Design review: a minibinder against a Kitasatospora setae EndoU domain

The target was the bacterial EndoU nuclease domain-containing protein from Kitasatospora setae.

Target sequence: MLAGNTPVLVHNTGFCLQAANSAVLKAVENPSAFFIKNKHLSFSRGTWAKFDSADIAEVQGWVAQALKSDKAVFMQNGLRDTFKVEVDTGRVIGTQGQTGIRIIVSNDGRVINALPVNP

Starting binder: SSIFEAFDDELENANAGQLLPLINRVRRSVRESGVPNKETYLEQIDYIEFLYFNGEVEEARELLEQVLDMAMAEEQQ

Computed backbone of the complex, before any changes:
Amino acid sequence: MLAGNTPVLVHNTGFCLQAANSAVLKAVENPSAFFIKNKHLSFSRGTWAKFDSADIAEVQGWVAQALKSDKAVFMQNGLRDTFKVEVDTGRVIGTQGQTGIRIIVSNDGRVINALPVNP
Amino acid sequence: SSIFEAFDDELENANAGQLLPLINRVRRSVRESGVPNKETYLEQIDYIEFLYFNGEVEEARELLEQVLDMAMAEEQQ
Repeated sequence: MLAGNTPVLVHNTGFCLQAANSAVLKAVENPSAFFIKNKHLSFSRGTWAKFDSADIAEVQGWVAQALKSDKAVFMQNGLRDTFKVEVDTGRVIGTQGQTGIRIIVSNDGRVINALPVNP
Repeated sequence: SSIFEAFDDELENANAGQLLPLINRVRRSVRESGVPNKETYLEQIDYIEFLYFNGEVEEARELLEQVLDMAMAEEQQ
């Protein structure tokens, strides 16, 4: 499913595609552990990106589906021992019309951030 | 809410000149915390400061937010 692997720029980030796939497989075993900040839920009053849902469990489910998607694009993240996954879900999931989700995952299999993006 | 959440809120509003003092305050709070992965976060914060002084201010901001995210997530464990 990762045909045409995403190019990797190594700068002491620890990114390895095989390790990233293993981390995602571990993470999706427990979506309720995904860290979703309240600021990214629909009731938040700020100008930042928000999911079009006020239900953390629903958003955790969207993130889990995204991580399992064959549309997932794995990328280097600038922070050591993490990587990014970006997924165009094909539907509007953000309050400002965003269809994509950006997910920051640690090499040990923790989802530490997720937010809507325009792919 | 935790001290790391308060820093995250402050980070949203910080301009470039305010970012360095914030980096330093986050470093101190991580050093004083009991989070299991603090040494990793401290190394990451040192890299963030390096980026800041090399003119990569917006990258430094993004990465600092991610350190805060990891620390907050770890506190919930």

Every structure and binding effect described here is a computational prediction, not a measurement.

Variant 1. E43R was evaluated for binding, and the prediction was favorable. The starting design had no reliable pose, and R43, on binder helix 3, made no consistent target contact, so contacts did not explain the benefit of this charge reversal. The variant became the baseline.

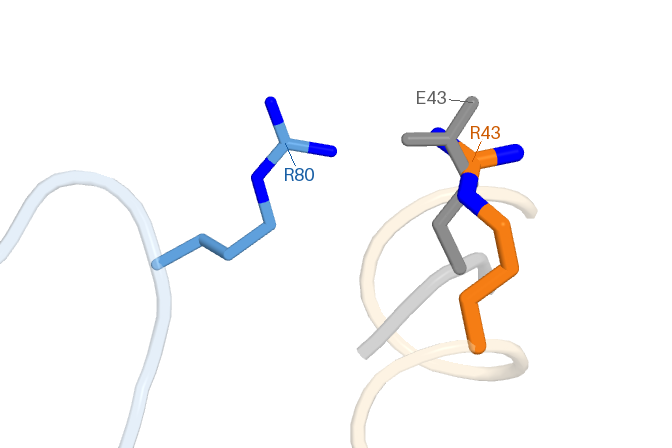
E43R near target R80, with the old side chain gray, the new one orange and target residues blue. Dashes in these pictures mark polar contacts in a single prediction; the description keeps to bonds found in a majority of the models.

Variant 2. E12D probably made a better binder. On helix 1, E12 had rested against target W48. D12 kept that contact and added packing and a salt bridge with target K39, suggesting that the shorter acid placed its charge better. It was carried forward.

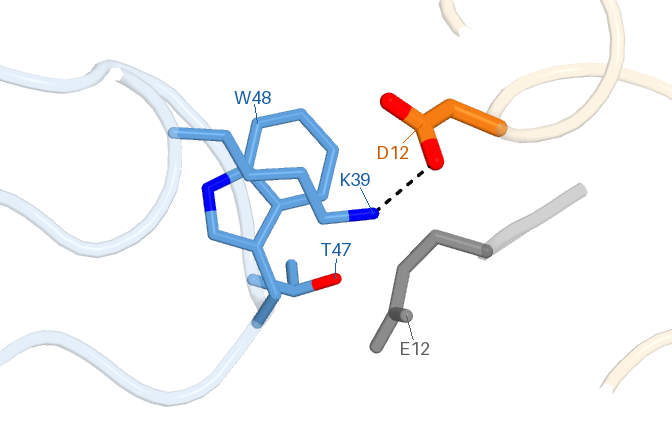
E12D with target K39, T47 and W48.

Variant 3. Adding D8M was predicted to weaken binding. D8, on helix 1, had formed a salt bridge with target K37, which neutral methionine only grazed. Binder D12 also lost its packing on target K39 and W48. A new hydrogen bond from the binder's M70 backbone to target R110 apparently did not compensate, and D8 stayed.

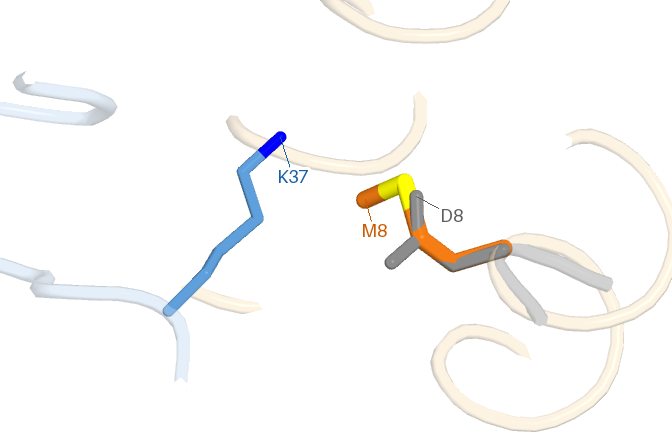
D8M with target K37.

Variant 4. Against the baseline, E65Y ranked lower for predicted binding. E65, on helix 4, had paired with target K37 and K39, whereas tyrosine only brushed K39. Binder D8 gained a salt bridge to that lysine, but binder D12 stopped packing on it and binder Q66 left target I104. The lost negative charge was the likely cost.

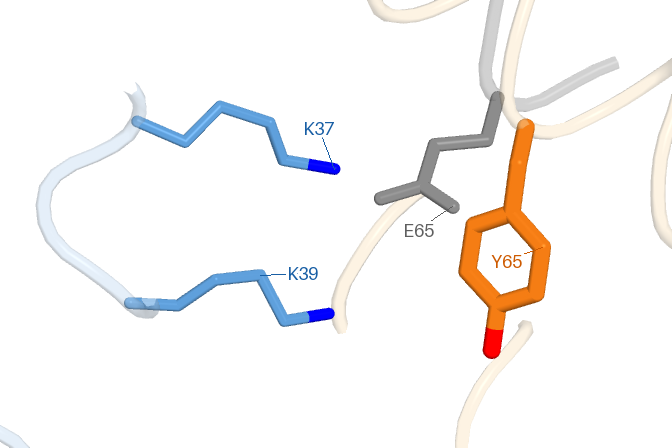
E65Y with target K37 and K39.

Variant 5. The computed call on E65K was strongly unfavorable. The salt bridges to target K37 and K39 gave way to a complex with no dependable pose. A positive charge facing these lysines presumably repelled them, which would explain why it fared worse than tyrosine. E65 was retained.

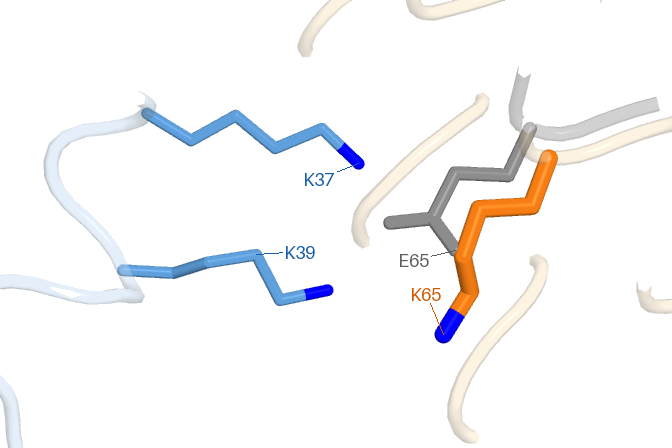
E65K with target K37 and K39.

Variant 6. Q66K probably made a much worse binder. Q66, on helix 4, had hydrogen-bonded to target N77 and packed on target I104. With lysine, the binder could not be placed reliably, perhaps because this partly nonpolar site tolerated charge poorly.

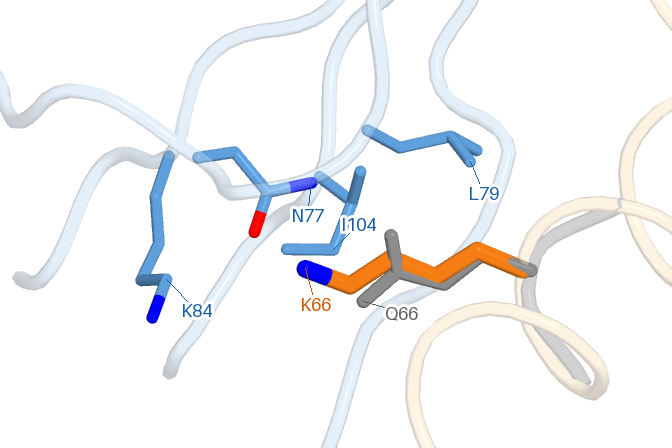
Q66K laid onto the earlier design's pose, with target N77, L79, K84 and I104.

Variant 7. Introducing E59D was expected to loosen binding. E59, on helix 4, had only skimmed target G78, and the shorter aspartate had no lasting contact. So small a difference hardly explained the result. E59 stayed.

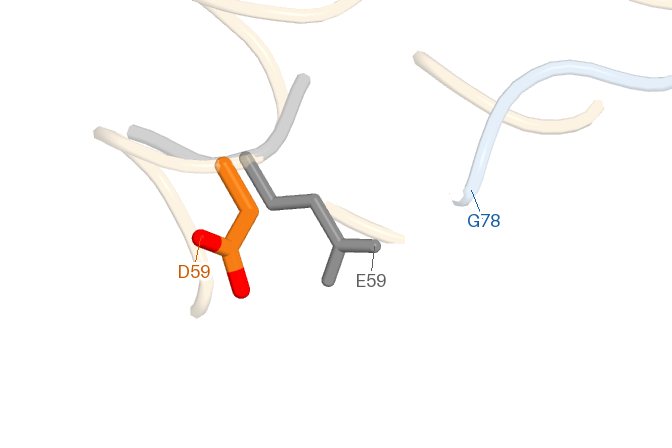
E59D with target G78.

Variant 8. Compared with the baseline, Q66D ranked far lower for predicted binding. Glutamine's contacts with target N77 and I104 were again replaced by an uncertain pose. With both charges faring badly, the site seemed to prefer a neutral side chain, although aspartate also had less reach.

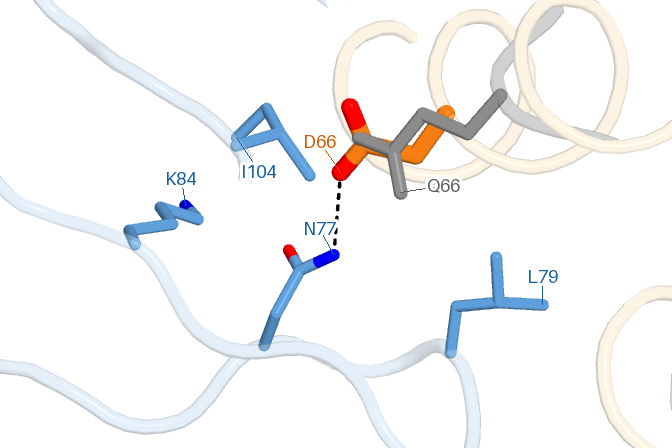
Q66D with target N77, L79, K84 and I104.

Variant 9. F53L drew a favorable prediction. Neither side chain at this helix 3 position contacted the target consistently, so any effect was probably indirect. Binder R43 gained packing on target R80 and binder E74 a salt bridge with target R110, while binder D12 and M70 lost packing on target K39 and L79, respectively. This became the baseline.

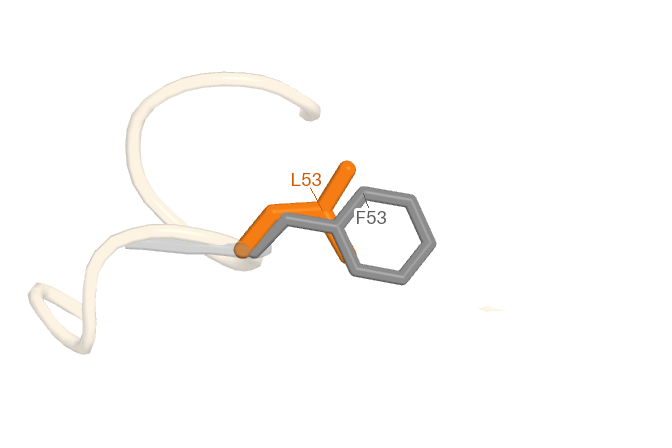
F53L, with no target residue close enough to be drawn.

Variant 10. L63F was modelled as a much worse binder. On helix 4, L63 had packed on target G78 and L79, but phenylalanine retained only G78. Binder R43 also left target R80, though binder D12 regained packing on target K39. The larger ring apparently sat poorly on the loop in this background, and it was not adopted here.

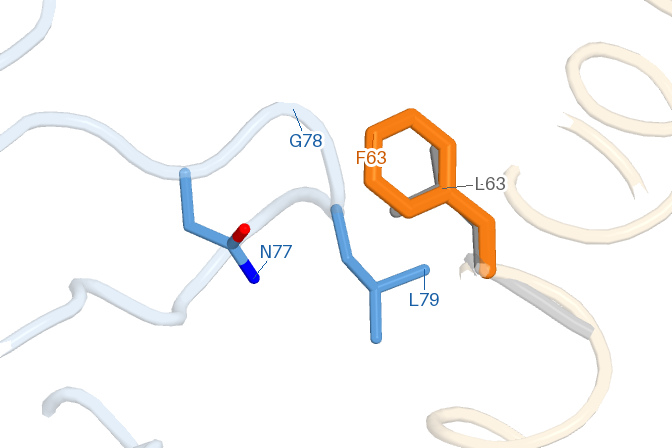
L63F with target N77, G78 and L79.

Variant 11. Adding T40R was predicted to tighten binding. T40, on helix 3, had scarcely reached target D81, whereas arginine packed on it, plausibly helped by its length and opposite charge. Binder D69 shifted its packing from target F35 to I112, and binder E74 lost its salt bridge to target R110. R40 was kept.

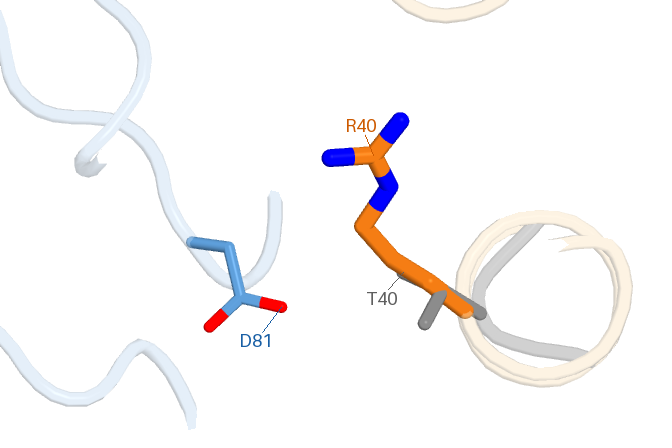
T40R with target D81.

Variant 12. Benchmarked against the baseline, D12W/D69W ranked far lower for predicted binding. D12 had paired with target K39 and packed on target W48. D69, on helix 4, had packed on target K37, I112 and N113, with a salt bridge to K37 and a hydrogen bond to N113. The variant had no credible pose. Lost charge or added bulk could have been responsible, and neither mutation could be blamed individually.

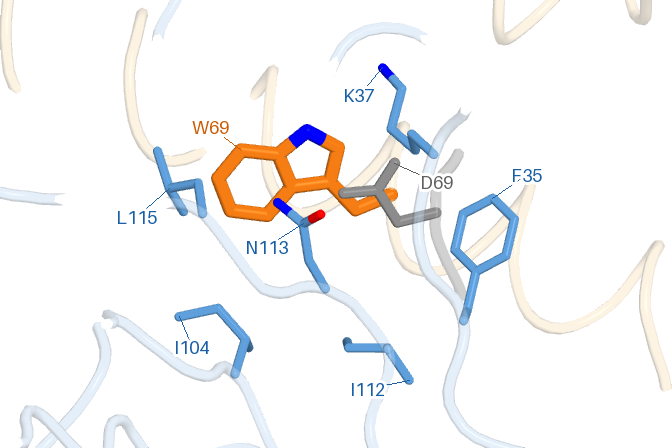
D69W with target F35, K37, I104, I112, N113 and L115.

Variant 13. For D69N/A73I, the computed verdict was favorable. N69 gave up aspartate's salt bridge to target K37 and its contacts with N113. It packed on target F35 and K37 and hydrogen-bonded to K37 and the I112 backbone. One turn along helix 4, I73 met target F35 and I112 as alanine had, but with more hydrophobic surface to offer. Binder E74 recovered its salt bridge to target R110. Both mutations were carried forward, though this comparison could not divide the credit.

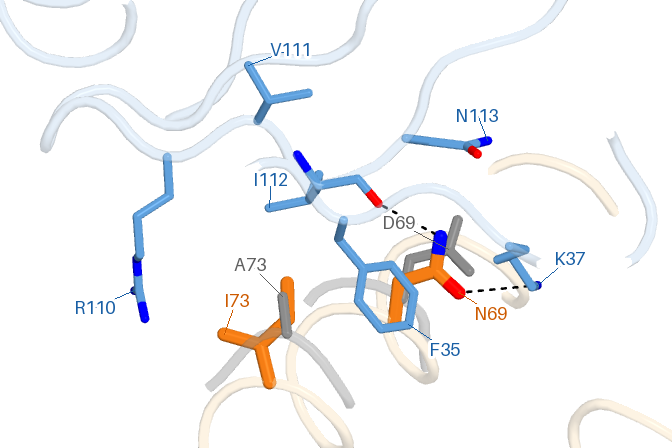
D69N/A73I with target F35, K37, R110, V111, I112 and N113.

Variant 14. Q66H probably made a far poorer binder. Histidine kept the packing on target I104 and added target L79, but lost the hydrogen bond to target N77. Together with the lysine and aspartate results, this suggested that the site needed glutamine's particular reach and amide group. Q66 stayed.

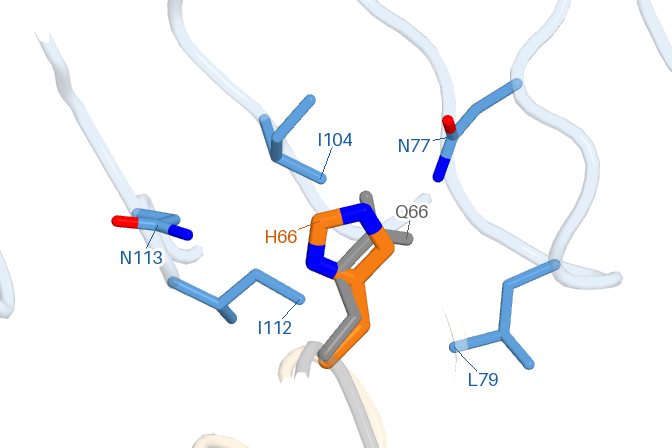
Q66H with target N77, L79, I104, I112 and N113.

Variant 15. Reverting with N69D was expected to weaken binding. Aspartate still packed on target F35 and K37 and restored the K37 salt bridge, but hydrogen-bonded to target N113 instead of the I112 backbone. Binder R40 also gained a salt bridge with target D81. This isolated a preference for asparagine alongside binder I73, perhaps because its amide can donate a backbone hydrogen bond that aspartate cannot. N69 stayed.

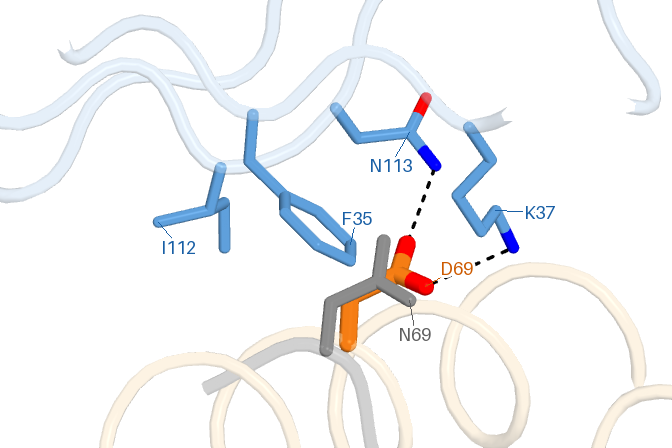
N69D with target F35, K37, I112 and N113.

Variant 16. Relative to the baseline, D8E ranked lower for predicted binding. The longer acid extended its salt bridging from target K37 to K39 as well, but binder N69 lost its hydrogen bond to K37. That bond may have mattered more than the added ion pair. D8 was retained.

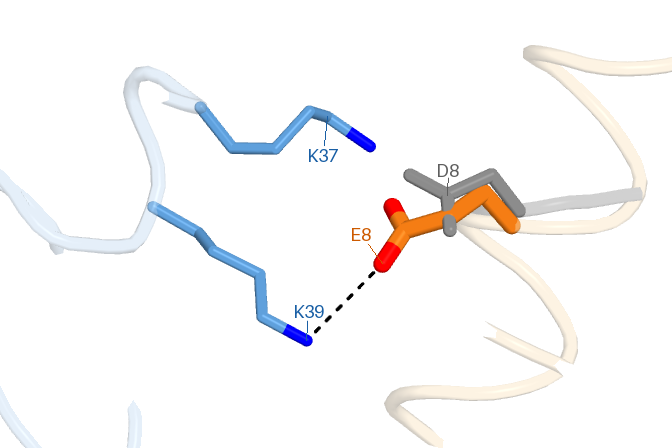
D8E with target K37 and K39.

Variant 17. L63F was evaluated again, and the prediction was favorable. This time phenylalanine kept leucine's packing on target G78 and L79 and added N77, while binder Q66 and N69 gained packing on target I112. The baseline had acquired T40R/D69N/A73I since variant 10, which may have seated the helix so that the ring fitted. F63 was adopted.

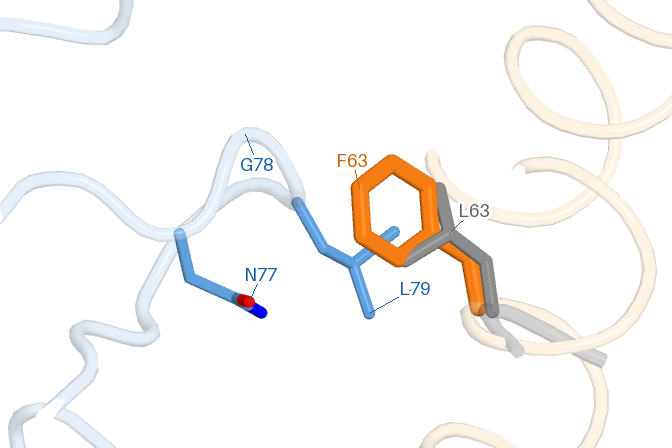
L63F with target N77, G78 and L79.

Variant 18. Y47L/N69L was modelled as a much worse binder. Position 47, on helix 3, only grazed target G78 with either side chain. L69 packed on target F35, K37 and N113, but lost asparagine's I112 packing and its hydrogen bonds to K37 and the I112 backbone. Binder D12, F63 and Q66 lost packing on target W48, N77 and I112, respectively, while binder D12 and R40 gained salt bridges with target K37 and D81. The missing amide was a plausible cause, but Y47L was not tested separately.

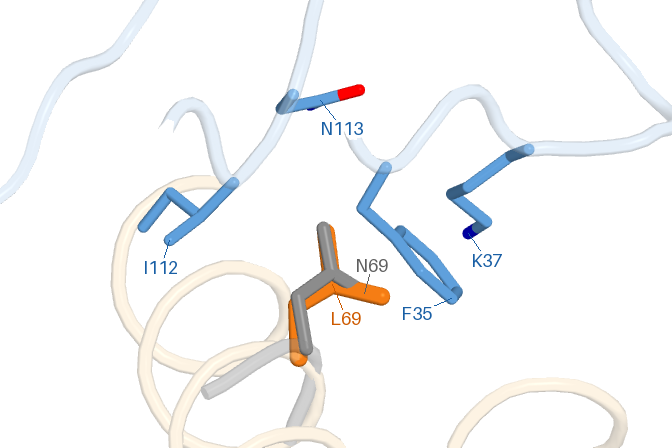
N69L with target F35, K37, I112 and N113.

The best design overall was variant 17, carrying E12D/T40R/E43R/F53L/L63F/D69N/A73I. It ranked far above the start for predicted binding, and its interface was modelled with confidence.

Final binder: SSIFEAFDDELDNANAGQLLPLINRVRRSVRESGVPNKERYLRQIDYIEFLYLNGEVEEAREFLEQVLNMAMIEEQQ

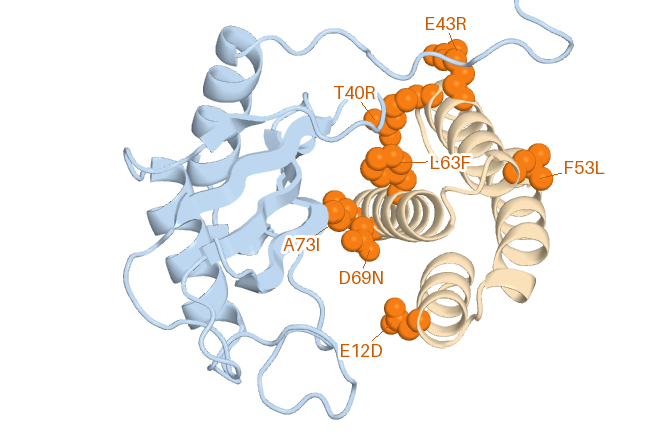
The final complex, with the target pale blue, the binder pale orange and side chains that differ from the start as orange spheres.

The predictions favor a binder that meets target K37 and K39 with acids: aspartate rather than glutamate at binder positions 8 and 12, and glutamate at 65. Helix 4 carries most of the interface. It needs neutral amides in the middle, with Q66 bonding to target N77, and N69 to target K37 and the I112 backbone. Hydrophobic binder residues M70, M72 and I73 cover the target's F35/I112 patch, and binder E74 pairs with target R110. Binder F63 suits the target's N77–L79 loop, but was favored only in the later background.

On helix 3, binder Q44 packs on target L79 and bonds to the R80 backbone, and the predictions favor a long basic residue at 40 facing target D81. They also favor R43 and L53, without a clear direct explanation. Binder R40 and R43 lie near the like charges of target R110 and R80, respectively, so further positive charge there calls for caution.

The changes to avoid, on these predictions, are removing or reversing the negative charges facing the lysines, shortening E59, and replacing the amides at 66 and 69 with the charged, aromatic or purely hydrophobic side chains tried here. An extra salt bridge did not reliably help when a hydrogen bond at position 69 was lost with it.